# Side-chain requirements for a minibinder against a Caldilineaceae monooxygenase

A lone tyrosine provides the only aromatic ring in a largely helical site on the antibiotic biosynthesis monooxygenase from Caldilineaceae. It shares the site with methionines, prolines, asparagines and several charged residues, across which a 69-residue minibinder lays two helices. All structures here are computed, and their consequences for binding are predictions that no experiment has checked.

Target sequence: MTDRIRMVAEFTVKPENLAAFKRLVGQIVDLVARNEPDALSYEWFFNDDESICTILEVYKDVPAVNAHMANVGPTLYEIMDVAPMTLLHVCGAVPDEMKPTIASMGGTVHTPFAGITREFVAA

Starting binder sequence: MKTREEKKRELREHIRAGEDRAEGSIRALEMVKKKGEPPEVYRSLLRAFESALERFLERLRELIEELYS

Modelled complex:
């Protein structure tokens, strides 16, 4: 529980870039599925007119986040080129050495305060 | 219980995934340099990639031991 790192990000997508954005998101999801067994959740959601895309991410721990950056860093920069990332919140116990990279993407670090987590088990 | 063939497949997939991440790491470091990010961003990213490699090696050793010991 205390080791997990969670992220939420928002991208603003202009109509002329929507097709490229969707293609790149398909690519990054494939990379995560193939190469990141410790990315526990990695889900992208559109608003009604597809002008805002939100991603919710859950990683097992800090090393899983490091693996994510190694795996998809270049693809993420390509996504940011076609759709500005207008929000990045990194939630969890984040070591100081990770903070410069987070800040370089415009992100902020949020430390744990309170909550519960229940695991979904398929019946 | 995993069969020997399932363990071999897992090992091959682990190696393949590690290669993909290593290629991504090199390109990410090149992009950070090209964009002119401050040195601490480069060092932060490099440490992240070193940590990912350390985890890769730890898991690689475990998979080899499951197959051959």
């Amino acid at each position: 529980m205390t080791d997990r790192i969670r992220m939420v990000a928002e991208f603003t997508v202009k109509p002329e870039n929507l097709a490229a954005f969707k293609r790149l998101v398909g690519q990054i999801v494939d990379l995560v599925a193939r190469n990141e067994p410790d990315a526990l959740s990695y889900e992208w959601f559109f608003n009604d007119d597809e002008s805002i895309c939100t991603i919710l991410e859950v990683y097992k721990d800090v090393p899983a986040v490091n693996a994510h950056m190694a795996n998809v860093g270049p693809t993420l920069y390509e996504i940011m080129d076609v759709a500005p990332m207008t929000l990045l919140h990194v939630c969890g116990a984040v070591p100081d050495e990770m903070k410069p990279t987070i800040a370089s993407m415009g992100g902020t670090v949020h430390t744990p305060f309170a909550g519960i987590t229940r695991e979904f088990v398929a019946a | 219980m995993k069969t020997r063939e399932e363990k071999k497949r897992e090992l091959r997939e682990h190696i393949r995934a590690g290669e993909d991440r290593a290629e991504g790491s090199i390109r990410a470091l090149e992009m950070v340099k090209k964009k002119g990010e401050p040195p601490e961003v480069y060092r932060s990213l490099l440490r992240a990639f070193e940590s990912a490699l350390e985890r890769f090696l730890e898991r690689l050793r475990e998979l080899i031991e499951e197959l051959y010991s």

Binder helix 1 runs from the target's Arg34 and Asn35 past Ala70 to Pro74 and Tyr77. Helix 2 returns across the target's Pro100, Thr101 and Asn66 toward Asp38 and Asp61. Each mutant is made from the running best and compared with it.

## The surface from Met69 to Tyr77

G24M adds a long nonpolar side chain to helix 1, where glycine only grazes the target's Ala70, Asn71 and Pro74. The mutant is predicted to bind more weakly. Met24 rests against Asn71 and Pro74, and binder Ser25 settles against Ala70, but binder Asp20 loses its hydrogen bond and packing with target Asn35. That loss may outweigh the added contact.

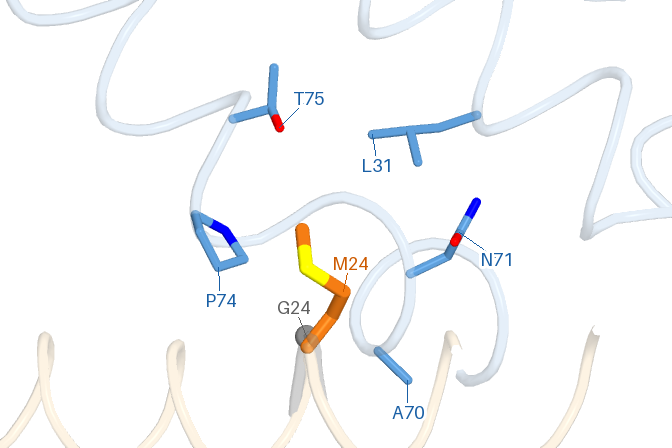
G24M, with the old side chain in gray, the new one in orange, and target residues including Ala70, Asn71 and Pro74 in blue. Dashes in these pictures mark polar contacts in a single prediction; the text counts only contacts that most of the models share.

The neighboring binder residue, Ser25, shares a backbone-to-backbone hydrogen bond with target Ala70. The change S25Y is strongly disfavored by the calculation. No reliable bound arrangement emerges, probably because backbones this close leave little room for a ring.

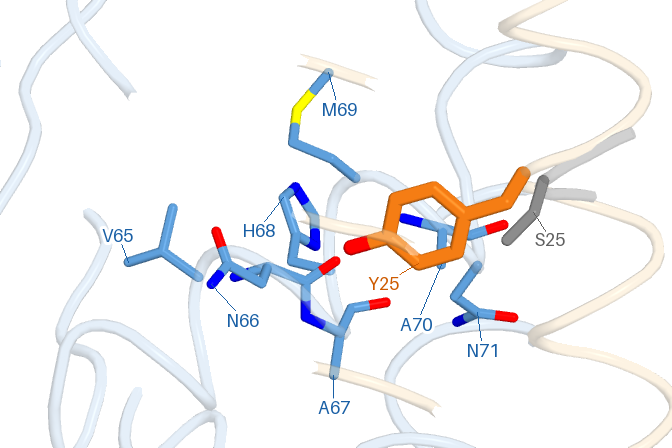
S25Y laid onto the earlier design's pose, beside target Asn66, Met69 and Ala70.

Farther along helix 1, V32Y replaces a valine that lightly touches target Tyr77. Binding is predicted to be much weaker. The complex cannot be modeled with confidence, which suggests that the space beside the target's tyrosine does not accommodate a second one here.

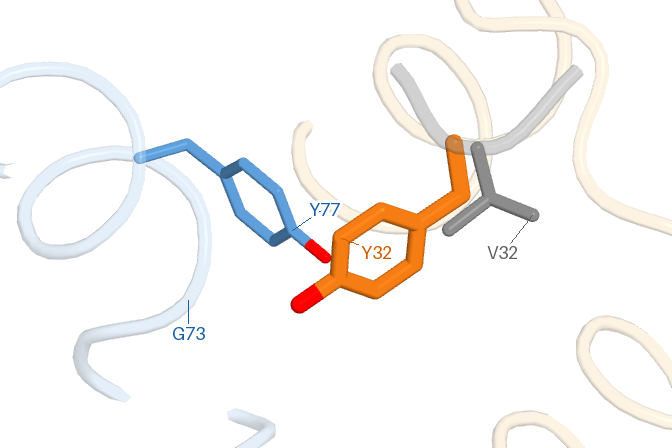
V32Y with target Gly73 and Tyr77.

On helix 2, L45M exchanges a leucine in marginal contact with target Met69 and Thr101. This change is predicted to be advantageous, and the mutant becomes the running best. Met45 brushes the same residues and also Tyr77. An unbranched, flexible chain may fit more easily, although such faint contacts do not fully explain the gain.

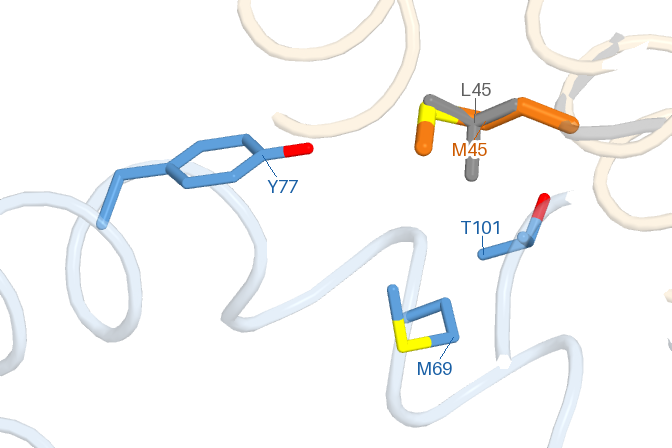
L45M among target Met69, Tyr77 and Thr101.

## The flanks at Glu97 and Asn35

Binder Arg47 lies against target Glu97 and forms a salt bridge with it, and R47Q removes the positive charge. The change is predicted to be tolerated, with no clear gain, so arginine stays. Gln47 scarcely reaches Glu97, implying that the bridge contributes little, as is common for ion pairs exposed to water.

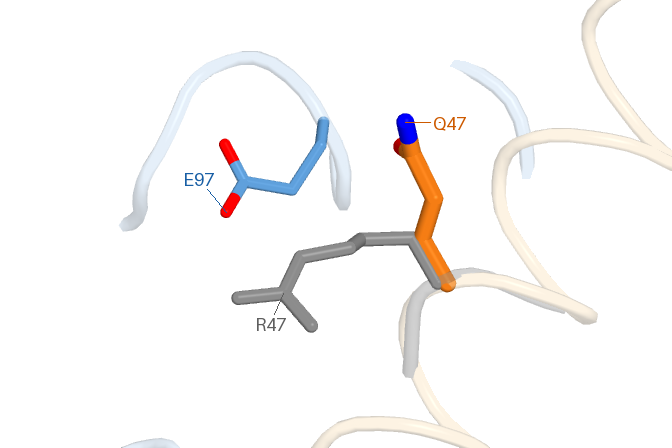
R47Q opposite target Glu97.

A17Y enlarges a helix 1 alanine that sits against target Asn35. The calculation strongly disfavors the mutant and finds no dependable placement for it. A methyl group presumably allows a close approach that tyrosine obstructs.

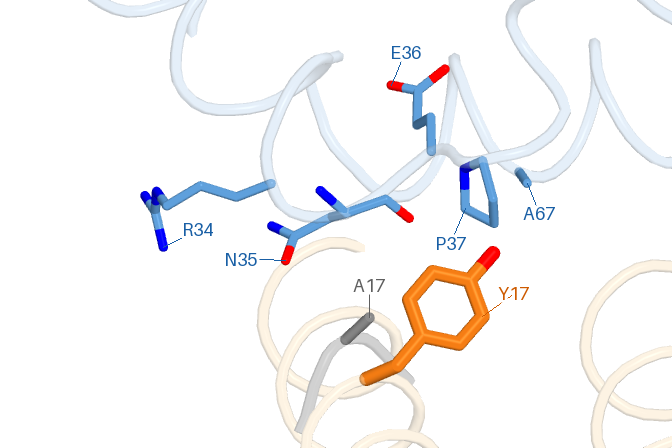
A17Y near target Arg34, Asn35, Glu36 and Pro37.

R16Y replaces a binder arginine that hydrogen-bonds to target Asn35 and to the backbone of Arg34, despite the latter's like charge. It is predicted to be severely damaging. The binding mode becomes uncertain, perhaps because a rigid ring cannot reproduce arginine's reach and hydrogen bonding.

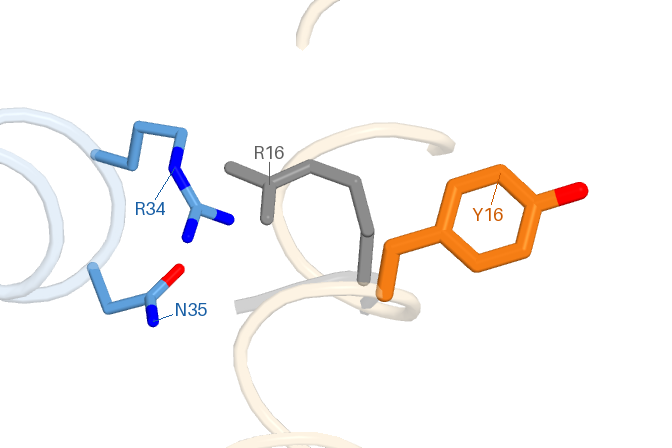
R16Y beside target Arg34 and Asn35.

In helix 2, S44Y alters a serine that touches target Pro100 and hydrogen-bonds to Thr101 and the Glu97 backbone. Weaker binding is predicted. Tyr44 gains a hydrogen bond to target Asn66 and contacts Met69, Glu97, Met98 and Thr101, but the serine's bonds disappear. Binder Val41 also trades Pro100 and Ser104 for Thr101, and binder Arg21 leaves Ala67. The ring seems to win its contacts by disturbing the surrounding fit.

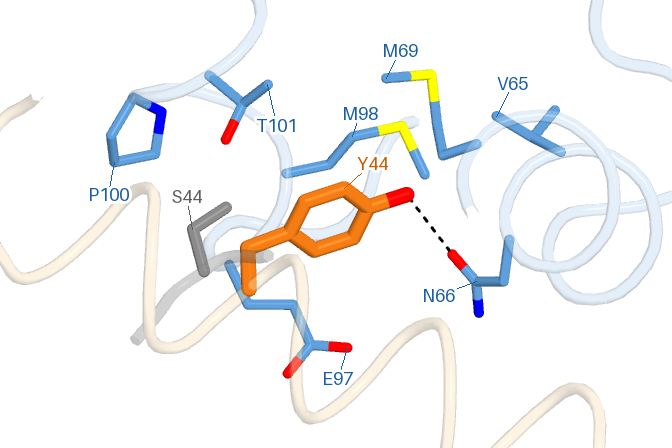
S44Y with target Asn66, Met69, Glu97, Met98, Pro100 and Thr101.

## Around Ala70, Asn71 and Arg34

S25F puts phenylalanine where the binder's backbone bonds to that of target Ala70. The mutant is predicted to bind far more weakly. Like S25Y, it yields no trustworthy complex, which points to the bulk of the ring as the difficulty, with or without a hydroxyl.

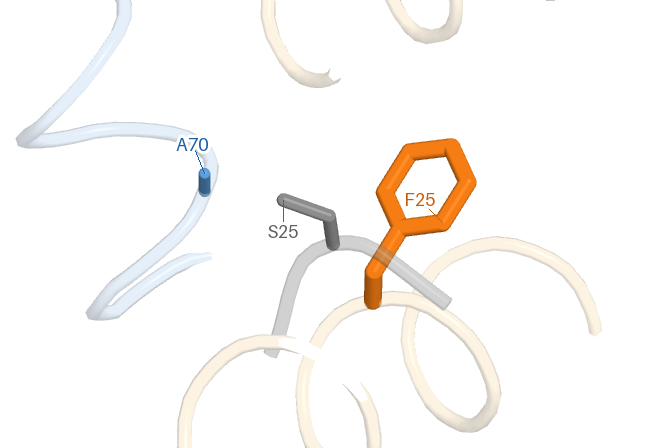
S25F next to target Ala70.

Phe49 of helix 2 rests on target Met69 and Ala70, and F49Y adds just a hydroxyl to it. The calculation weighs heavily against this change. With no reliable structure to inspect, a plausible explanation is that the hydroxyl is crowded, or buried without a hydrogen-bonding partner.

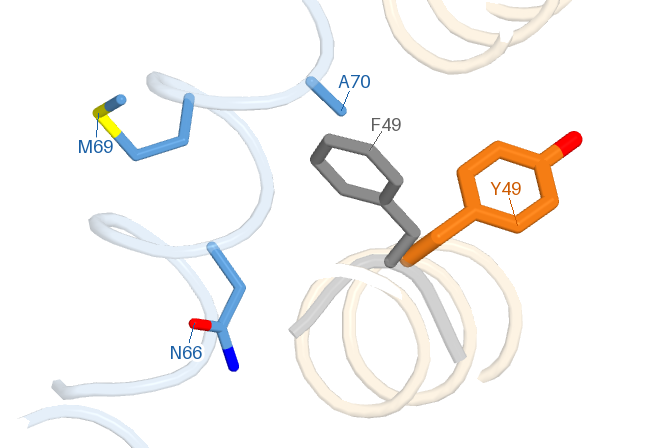
F49Y with target Asn66, Met69 and Ala70.

R16E reverses the charge of the binder arginine that bonds to target Asn35 and the Arg34 backbone, placing an acid near a positive target residue. The result is strongly disfavored by the calculation. Glu16 makes no lasting contact, and binder Arg21 shifts its packing from target Ala67 to Ala70. Taken with R16Y, this suggests that donating hydrogen bonds matters more here than relieving charge repulsion.

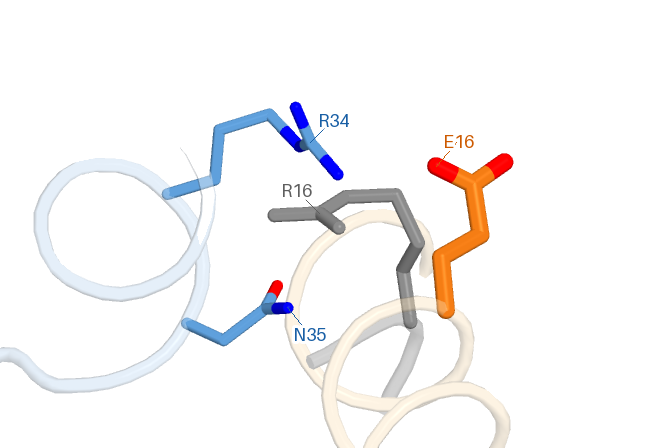
R16E with target Arg34 and Asn35.

G24N gives a short polar side chain to the binder glycine that skims target Ala70 and Pro74. The mutant is predicted to bind more tightly, making L45M+G24N the running best. Asn24 lies against target Asn71 and hydrogen-bonds to its backbone. Elsewhere, binder Ser25 and Val32 gain packing against Ala70 and Tyr77 respectively, and binder Ser44 bonds to the Thr101 backbone. The amide appears to supply a polar match that methionine cannot.

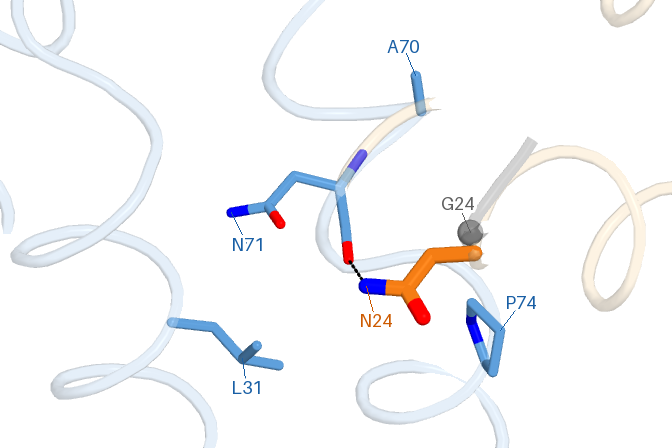
G24N among target Leu31, Ala70, Asn71 and Pro74.

## From Pro100 across Met69 to Tyr77

V41L lengthens a helix 2 valine that contacts target Pro100 and Ser104. The change is predicted to be highly damaging, and the binder's position is no longer well defined. Although both residues are hydrophobic, leucine branches farther from the backbone and may project too far for this surface.

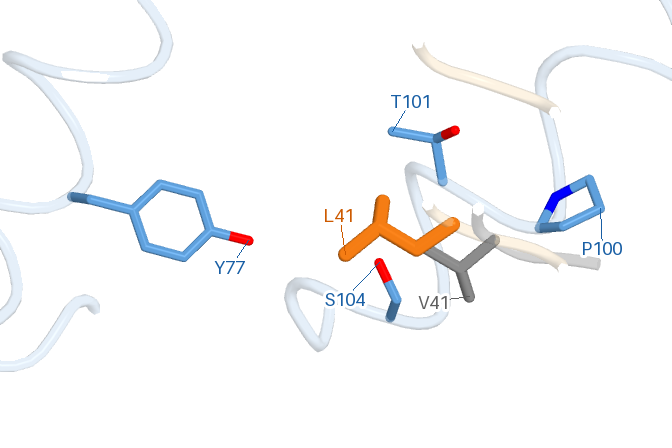
V41L with target Tyr77, Pro100, Thr101 and Ser104.

Along the same helix, A48M extends an alanine whose only packing partner is target Asn66. The calculation favors this mutant, and the running best becomes L45M+G24N+A48M. Met48 keeps Asn66 and also reaches target Met69, Met98 and Thr101. Filling this largely nonpolar recess probably more than repays the lost contact between binder Glu40 and target Pro100.

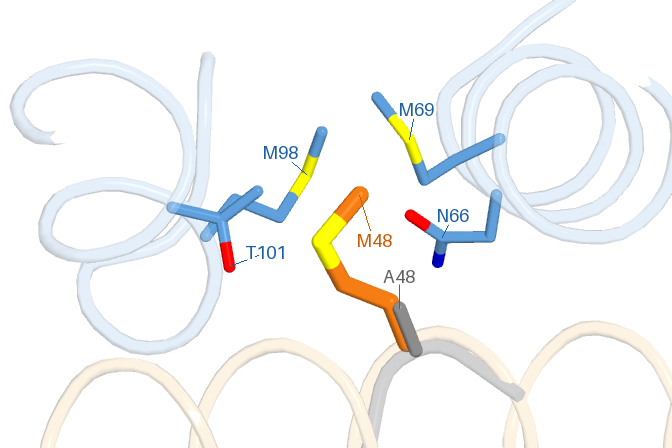
A48M among target Asn66, Met69, Met98 and Thr101.

Near the end of helix 1, K35Y replaces a lysine lying against target Tyr77. The mutant is predicted to bind more weakly. Tyr35 still meets Tyr77, but binder Val32 no longer packs there, so the new ring may simply displace a useful contact.

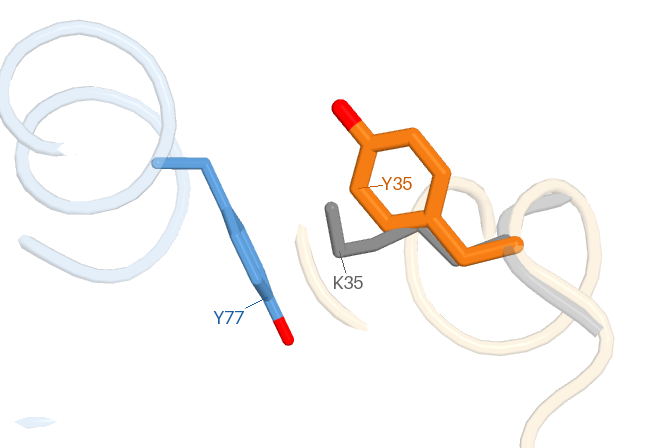
K35Y beside target Tyr77.

## Between Ala70 and Glu97

S25R introduces a long, flexible, charged side chain at the binder serine that touches target Ala70 and bonds to its backbone. Much weaker binding is predicted, with no convincing model of the complex. Since arginine fares like both aromatic residues, size is the likeliest common cause.

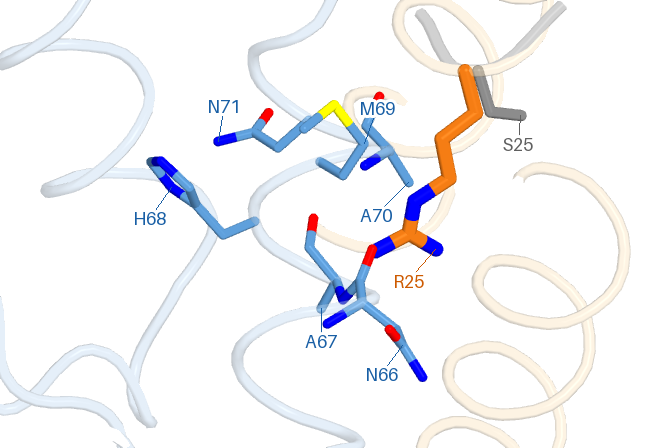
S25R laid onto the earlier design's pose, near target Asn66, Ala70 and Asn71.

M48K substitutes lysine for the binder methionine that contacts target Asn66, Met69, Met98 and Thr101. The change is predicted to be very damaging and leaves the bound geometry unresolved. The two side chains are similar in length, so the cost probably comes from burying a charge beside the target's methionines.

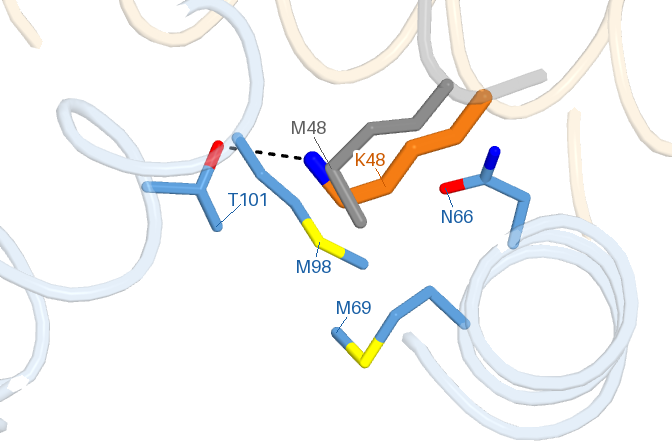
M48K with target Asn66, Met69, Met98 and Thr101.

R47G removes the whole binder side chain that touches and pairs with target Glu97. The calculation neither clearly favors nor disfavors it, and the running best keeps Arg47. Gly47 has only a trace of contact with Glu97, supporting the inference from R47Q that this salt bridge is dispensable.

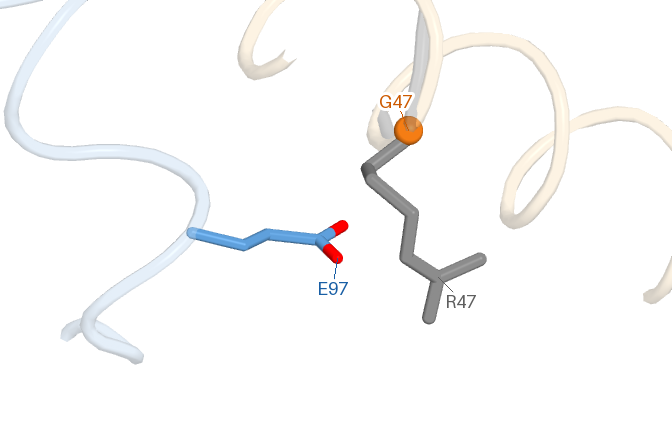
R47G opposite target Glu97.

## The interface as a whole

The best design overall is G24N+L45M+A48M. Its interface is modeled with confidence, and it is predicted to bind far more tightly than the starting design.

Final binder sequence: MKTREEKKRELREHIRAGEDRAENSIRALEMVKKKGEPPEVYRSMLRMFESALERFLERLRELIEELYS

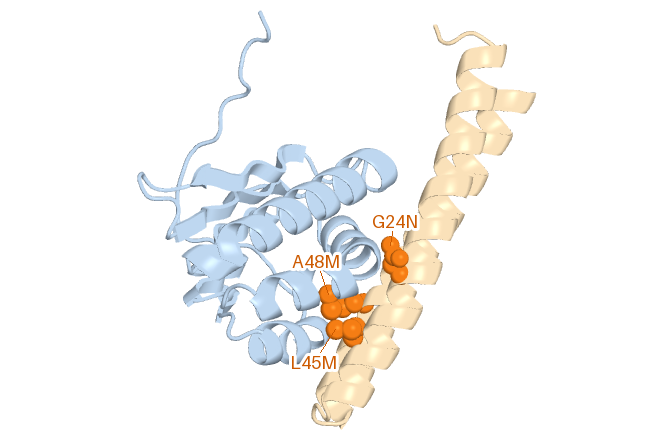
The final complex, with the target in pale blue, the binder in pale orange, and the side chains changed by G24N+L45M+A48M as orange spheres.

On helix 2, the predictions favor flexible nonpolar side chains facing the target's Met69 and Thr101, with methionine at binder positions 45 and 48 and phenylalanine retained at 49. On helix 1, they favor hydrogen-bond donors that reach the target's backbone: Arg16 for target Arg34, and Asn24 for target Asn71. Binder Arg55 pairs with target Asp38 and Asp61, although no mutant probes its importance, while position 47 accepts glutamine or glycine.

Where the proteins approach closely, the calculation prefers the binder's compact Ala17, Ser25, Val32, Val41 and Ser44 to every larger replacement tried. It argues against bulk at these positions, a positive charge at 48, an acid or ring at 16, a hydroxyl on Phe49, and tyrosine at 35. The modeled target is best served by a binder that keeps its close contacts small and adds side-chain volume where a nonpolar recess or a backbone hydrogen-bond partner can receive it.